User: Here is the target, ubiquitin-related modifier 1 from Kickxellaceae: MSKLAVTLRFVSGAELLIKDEFRAQSNKKSGDLEFKHEVPAGTEEAPLRMKELIEHVRDNLVKGDKDQFYKDGKLRPGILVIINGSDWEVEDGPEYKVQADDVIEFISTLHGG
And here is the starting design, a 73-residue minibinder: SLEEEMDEFLEEMKEKFFGMIAKLFGVSEEEVEEVFEKHKSSFAKYVEENGGDLQAAFQTLLRKIFKELKARQ

The predicted pose of the binder on its target:
């Protein structure tokens, strides 16, 4: 089984959705999370796309109620995705083919009380 | 008034997000503010499109800001 390494960032409150064990892998001690993560690579016939990466994150990295991150093919309202500095909607959105060393950021736009 | 609520909301969002946006795009907070002010006039339209939901409208506004900051690189 081949693996593909990406950099995941969870910023502006999105880090609060992520299991505490990933804090140790982060290059940040608190607040935002940033760490390299290996995911199952796809095949030529079924390449790893952003939608599959999001399902991997939901199923393996998100703590608590996973539907608070991704449900029914949609990210939680208020989460934006940036791929290598570009909003994923400028790329192919959920159909974007993930590349090794991609920097993928999940940004929460929800304001705190 | 709705206009006052939108203004107060946007001021709060500037305080919370300008630093993060500046870091994300490698620019000064002054440049972030310039781009924000350019797109701010459309915020009321985004609020209407989202049925009065200020948070959803802000997400739309942020996408416009991100797109412009990326294009300037």
């Amino acid at each position: 089984m081949s693996k593909l390494a990406v950099t995941l960032r969870f910023v502006s409150g999105a880090e609060l959705l992520i299991k505490d064990e990933f804090r140790a892998q982060s290059n940040k001690k608190s607040g935002d999370l940033e760490f390299k993560h290996e995911v199952p690579a796809g095949t030529e016939e079924a390449p790893l796309r952003m939608k599959e990466l999001i399902e991997h994150v939901r199923d393996n990295l998100v703590k608590g109620d996973k539907d608070q991150f991704y449900k029914d093919g949609k990210l939680r309202p208020g989460i934006l995705v940036i791929i290598n500095g570009s909003d994923w909607e400028v790329e192919d959105g959920p159909e974007y083919k993930v590349q090794a060393d991609d920097v993928i950021e999940f940004i929460s736009t929800l304001h705190g009380g | 008034s709705l206009e006052e609520e939108m203004d107060e909301f946007l001021e709060e969002m500037k305080e919370k997000f300008f630093g993060m946006i500046a870091k994300l795009f490698g620019v000064s907070e002054e440049e972030v503010e310039e781009v924000f002010e350019k797109h701010k006039s459309s915020f009321a339209k985004y609020v209407e499109e989202n049925g009065g939901d200020l948070q959803a409208a802000f997400q739309t506004l942020l996408r416009k800001i991100f797109k412009e900051l990326k294009a300037r690189q």
Which part of the target is involved?

Reply: The site includes the target's strand residues Arg9, Val11, Leu80, Ile82, Glu105 and Ile107, with Glu89 on a helix. Loops contribute Ser12, Asp32, Asn84 to Asp87, and Thr109 to His111. The starting binder has no reliable pose on the target. All structures and outcomes here are computational predictions, not measurements. Each variant is compared with the parent, the best design so far.

User: What do Q59H and R63K do in the binder's third helix?

Reply: The pair is predicted to weaken binding. Neither parent nor variant settles on the target, so no contacts explain the difference. The starting design remains the parent.

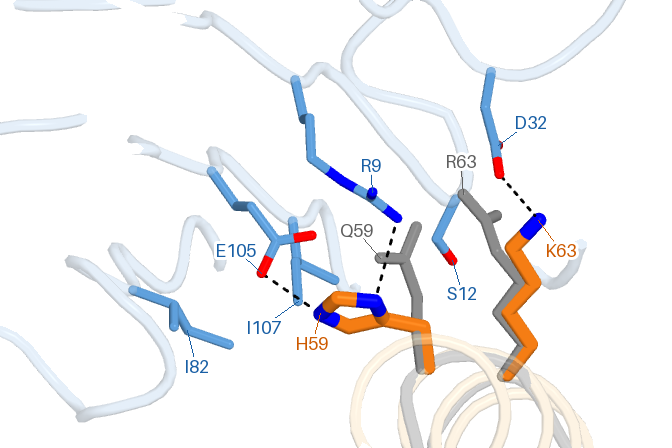
Q59H and R63K near target Ile82, Glu105 and Ile107, with the old binder laid onto the new pose, old side chains gray, new ones orange and target residues blue. Dashes in these pictures mark polar contacts in a single prediction; only those that persist from model to model count as bonds in the text.

User: How about F25Y in the first helix, with F66Y and K70R in the third?

Reply: Predicted affinity falls. The variant adds two hydroxyls and exchanges one positive group for another, but its placement is still uncertain and no single mutation can be blamed. None is kept.

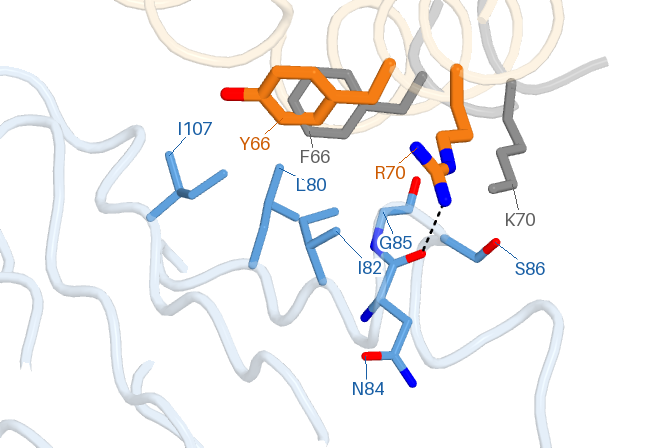
F66Y and K70R beside target Leu80, Ile82, Asn84 and Gly85.

User: What about K16Y and F18V, both in the first helix?

Reply: Together they are computed to be favorable, and this becomes the parent. A well-defined pose now appears, with binder Tyr16 resting against target His111, while Val18 makes no lasting contact. A ring may suit the histidine better than a flexible lysine does, though shrinking residue 18 could also help indirectly.

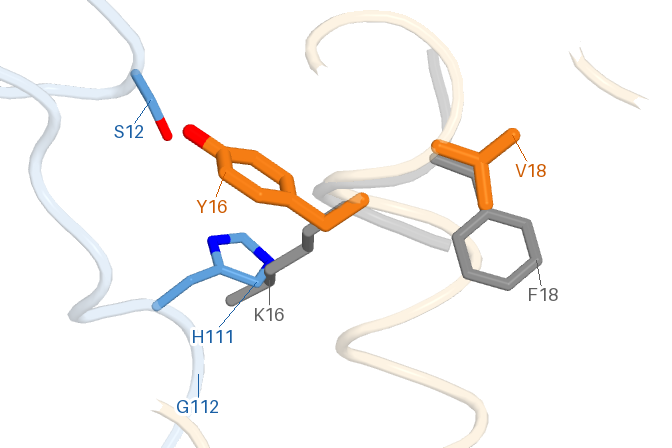
K16Y and F18V, with target Ser12, His111 and Gly112.

User: And F25Y combined with Q55N and L62F in the third helix?

Reply: This set is predicted to weaken binding and is dropped. In the parent, Phe25 grazes target Gly85, Gln55 lies against target Leu110, and Leu62 meets target Leu80 and Thr109. The variant has no dependable pose. A shorter residue 55 might lose its reach, or a ring at 62 might crowd the interface.

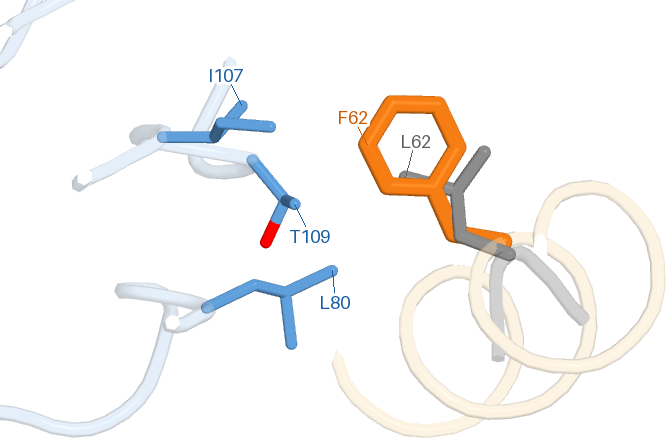
L62F beside target Leu80, Ile107 and Thr109.

User: What happens with I21L, L24M and F25Y, all in the first helix?

Reply: Predicted affinity rises, and all three are carried forward. Tyr25 lies against target Gly85 and hydrogen-bonds to its backbone, which phenylalanine's side chain cannot do. Leu24 sat on target Ile82, whereas Met24 just brushes target Glu105 and Ile107. Residue 21 stays out of steady contact. Elsewhere, binder Glu12 gains target Gly112 and binder Leu62 loses target Thr109. The new hydrogen bond is a plausible contributor, but F25Y was also in two unfavorable sets, so it guarantees nothing.

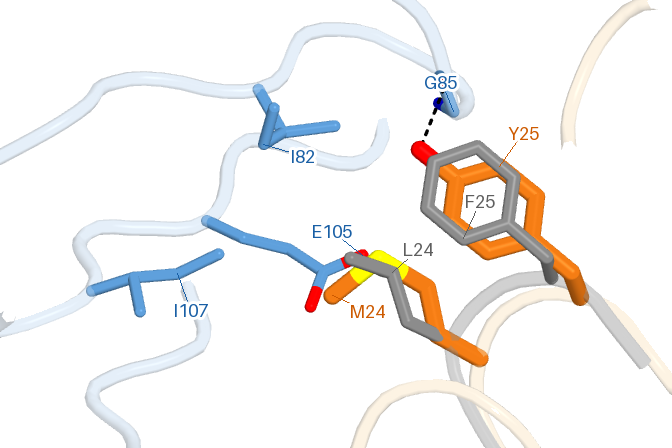
L24M and F25Y with target Ile82, Gly85, Glu105 and Ile107.

User: How do Y16H and K23R in the first helix fare with Q59I in the third?

Reply: They are predicted to strengthen binding, giving a new parent. His16 keeps the contact with target His111, and Arg23 forms a salt bridge to target Asp32 that the lysine lacked. Ile59 meets target Leu80 and Thr109 as glutamine did, but offers the leucine a wholly nonpolar partner.

The neighbors adjust too. Binder Met24 gains target Ile82, and Gln55 moves its hydrogen bonding from the backbone of target His111 to Thr109. Binder Glu12 and Met13 lose target Gly112 and His111, respectively. The credit cannot be divided among the mutations.

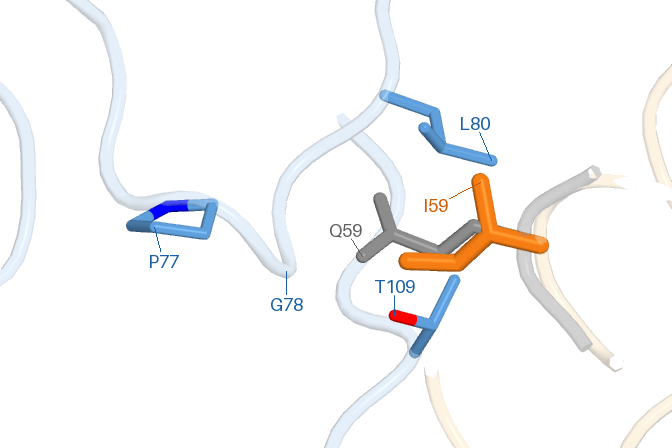
Q59I beside target Gly78, Leu80 and Thr109.

User: What of M24F, I59N and R63Y?

Reply: Predicted affinity falls steeply, and the parent stays. The pose becomes uncertain, with three sets of contacts disturbed at once: Met24 with target Ile82, Glu105 and Ile107; Ile59 with target Leu80 and Thr109; and Arg63's salt bridges to target Asp87 and Glu89. Added bulk, added polarity or lost charge could each be responsible.

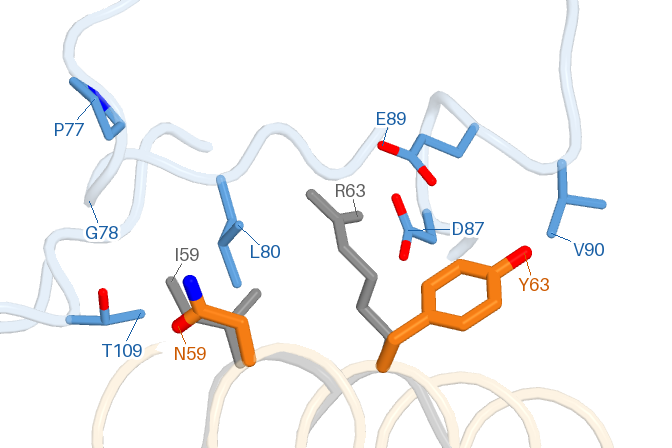
R63Y and I59N near target Leu80, Asp87 and Glu89, with the variant laid onto the earlier design's pose.

User: What does F66Y do by itself?

Reply: It is computed to be strongly unfavorable and is not kept. The parent's Phe66, in the third helix, nestles against target Leu80, Ile82, Asp87 and Ile107, and with tyrosine the binder has no clear placement. The only addition is a hydroxyl, which suggests that this mostly hydrophobic patch lacks room for it or a suitable hydrogen-bond partner.

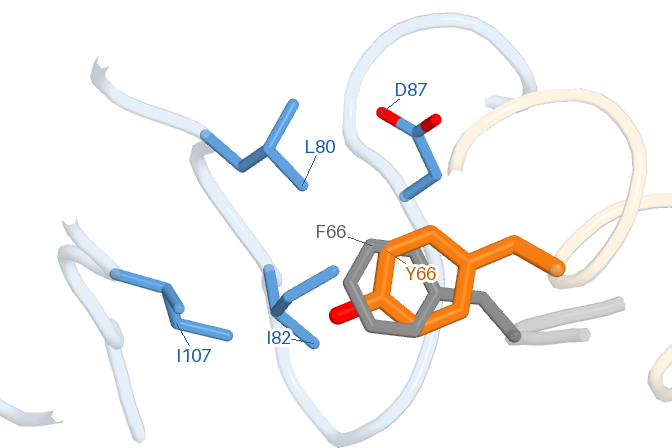
F66Y among target Leu80, Ile82, Asp87 and Ile107.

User: And M24F paired with K70M?

Reply: That pair is predicted to weaken binding sharply, so it is discarded. No reliable pose remains. The parent's Lys70 hydrogen-bonds to the backbone of target Asn84 and lies against Gly85, and methionine cannot donate that bond. A rigid ring at 24 may also fit the target's strands poorly, though M24F is not seen alone.

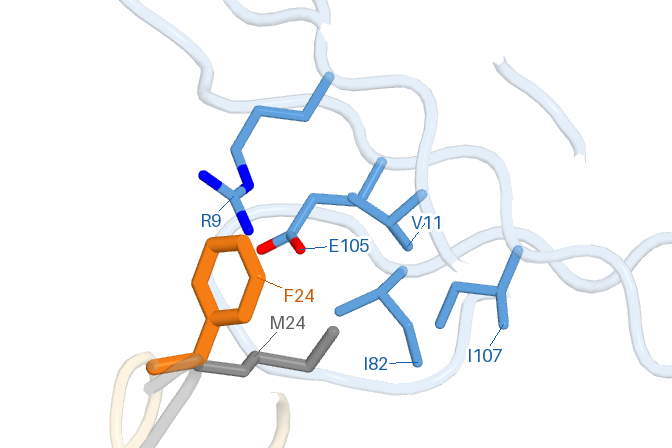
M24F near target Ile82, Glu105 and Ile107, with the variant laid onto the earlier design's pose.

User: How does M24N with F66L turn out?

Reply: The combination is computed to be unfavorable, leaving the parent in place. Asn24 makes hydrogen bonds to target Arg9 and Glu105 but gives up methionine's packing. Leu66 only skims target Leu80 and Ile82, and binder Arg63 no longer lies against target Asp87. The new polar bonds apparently do not repay the lost hydrophobic contact.

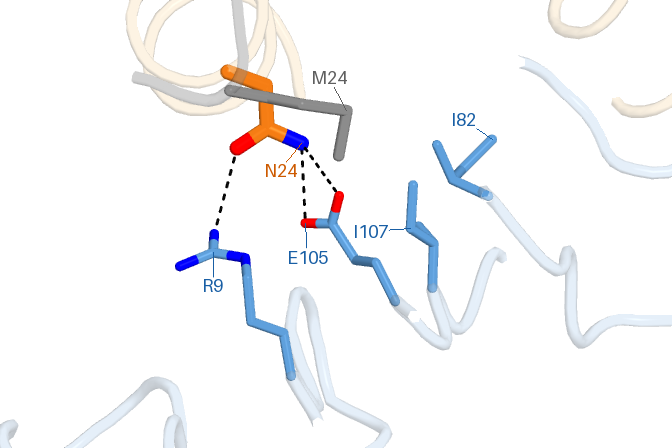
M24N with target Arg9, Ile82, Glu105 and Ile107.

User: What about Q55M in the third helix?

Reply: Predicted affinity is essentially unchanged, and Gln55 stays. Glutamine hydrogen-bonds to both the side chain and backbone of target Thr109, while methionine lightly touches Thr109 and Leu110. Those bonds seem to add little overall, perhaps because water can satisfy the same groups.

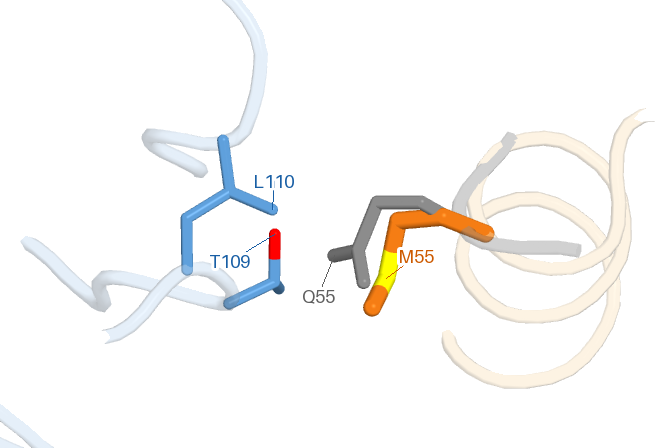
Q55M beside target Thr109 and Leu110.

User: What if I59L and R63L put leucine at both positions?

Reply: A large drop in predicted affinity follows, and neither is kept. The binder loses its defined pose. Leu59 preserves nonpolar character beside target Leu80, with different branching, but Leu63 cannot form salt bridges to target Asp87 and Glu89. The missing charge is the likelier cause, although the pair does not establish that.

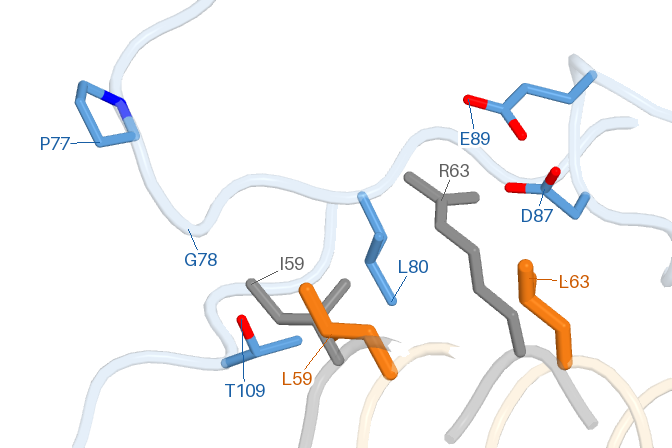
R63L and I59L with target Leu80, Asp87, Glu89 and Thr109.

User: How does K70Q do alone?

Reply: It is predicted to weaken binding, so Lys70 stays in the third helix. Gln70 rests against target Gly85 and Ser86 but loses the hydrogen bond to the Asn84 backbone. Lysine's longer reach and charged tip probably suit this loop better.

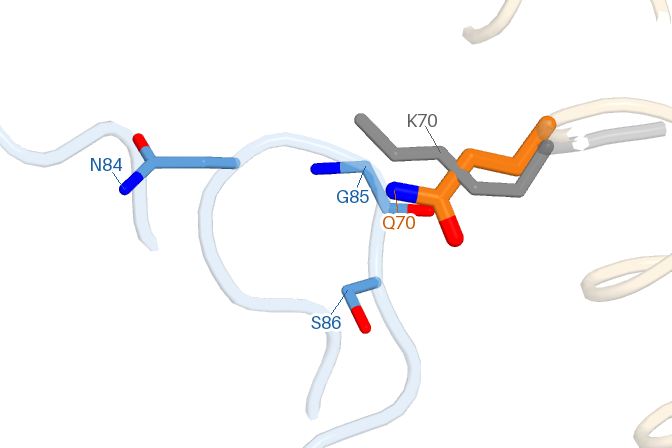
K70Q at target Asn84, Gly85 and Ser86.

User: And M20V in the first helix?

Reply: This mutation is computed to be favorable and joins the parent. Met20 lay against target Val11 and Ile107, whereas Val20 sits against target Ser12, and binder His16 gains a hydrogen bond to that serine. The shorter side chain may let the helix settle more comfortably against the loop, even though it surrenders hydrophobic contacts.

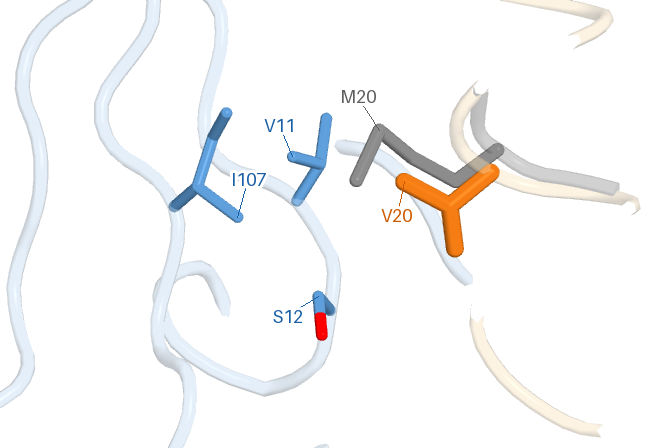
M20V with target Val11, Ser12 and Ile107.

User: What do F66M and K70R do together?

Reply: Predicted affinity falls a long way, and both are dropped. Arg70 keeps the contacts with target Asn84 and Gly85 and adds packing and a hydrogen bond at Ser86. Met66, however, retains only target Ile82 among phenylalanine's partners, and binder Met24 loses Ile82. The thinner hydrophobic packing looks like the main cost, though the mutations are not separated.

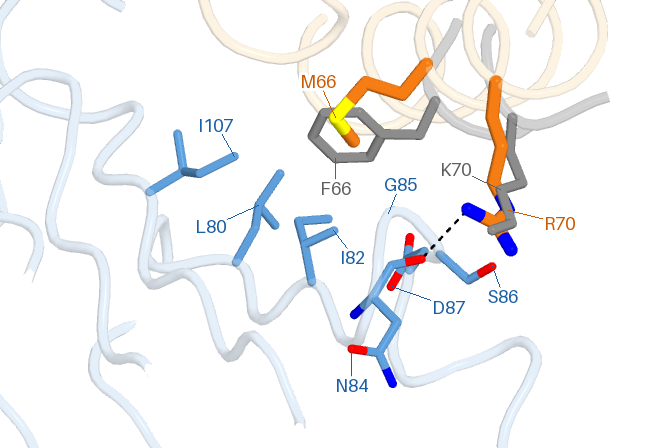
F66M and K70R with target Leu80, Ile82, Asn84, Ser86 and Ile107.

User: What about R63Y as a single mutation?

Reply: It is predicted to weaken binding greatly, and Arg63 is retained. In this parent, the arginine lies against target Asp87 and Glu89 and forms a salt bridge with Asp87. With tyrosine, the pose is unresolved. This acidic patch appears to need a long, positive side chain, consistent with the earlier variants that removed the charge.

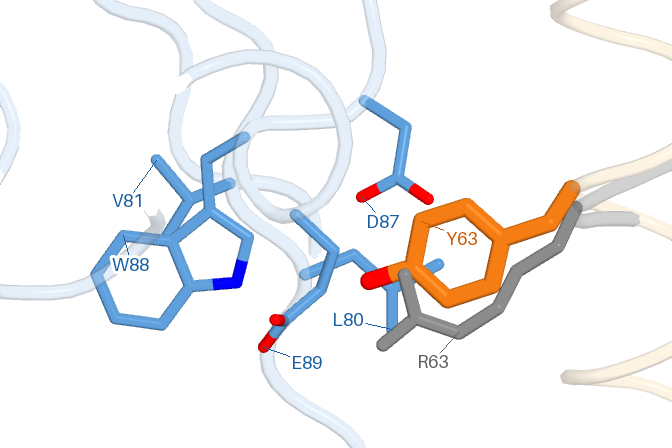
R63Y beside target Asp87 and Glu89.

User: How about M13E in the first helix with K45R in the second?

Reply: Predicted affinity rises, and both are kept. Met13 had no steady contact, but Glu13 rests against target His111 and hydrogen-bonds to it, a natural pairing of carboxylate and imidazole. Binder Phe17 also gains contact with His111. Residue 45 has no persistent target contact either way, so M13E is the likelier contributor, though it is not isolated.

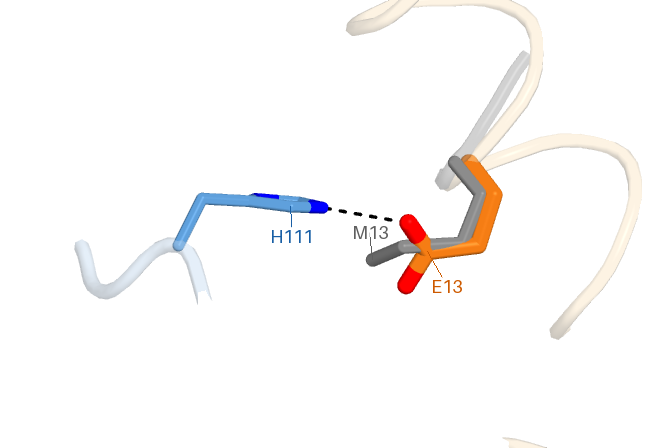
M13E beside target His111.

User: Which design is best overall?

Reply: That last variant, which has a confidently predicted interface and is computed to be far more favorable than the start: SLEEEMDEFLEEEKEHFVGVLARMYGVSEEEVEEVFEKHKSSFARYVEENGGDLQAAFITLLRKIFKELKARQ
It carries M13E, K16H, F18V, M20V, I21L, K23R, L24M, F25Y, K45R and Q59I.

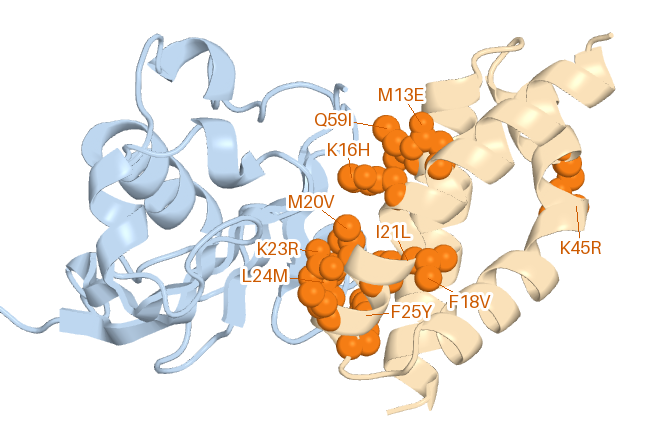
The whole final complex, with the target pale blue, the binder pale orange and side chains that differ from the start as orange spheres.

User: So what does this target want from a binder?

Reply: The predictions favor a hydrophobic center with polar contacts around it. Binder Phe66 covers target Leu80, Ile82 and Ile107, flanked by flexible Met24 and nonpolar Ile59. Arg63 supplies positive charge to target Asp87 and Glu89, and Lys70 reaches the backbone of target Asn84. Single mutations support Phe66, Arg63 and Lys70, as well as a small valine at 20 beside target Ser12.

With less certain individual credit, the predictions favor Glu13, His16 and Phe17 around target His111, Arg23 opposite target Asp32, and Tyr25's hydroxyl at target Gly85. Position 55 accepts glutamine or methionine.

They disfavor a hydroxyl at 66 and loss of charge at 63 or 70. Smaller side chains at 66, and phenylalanine or asparagine at 24, also fare poorly, though only seen in combinations. In these models, extra hydrogen bonds do not make up for lost packing at the center.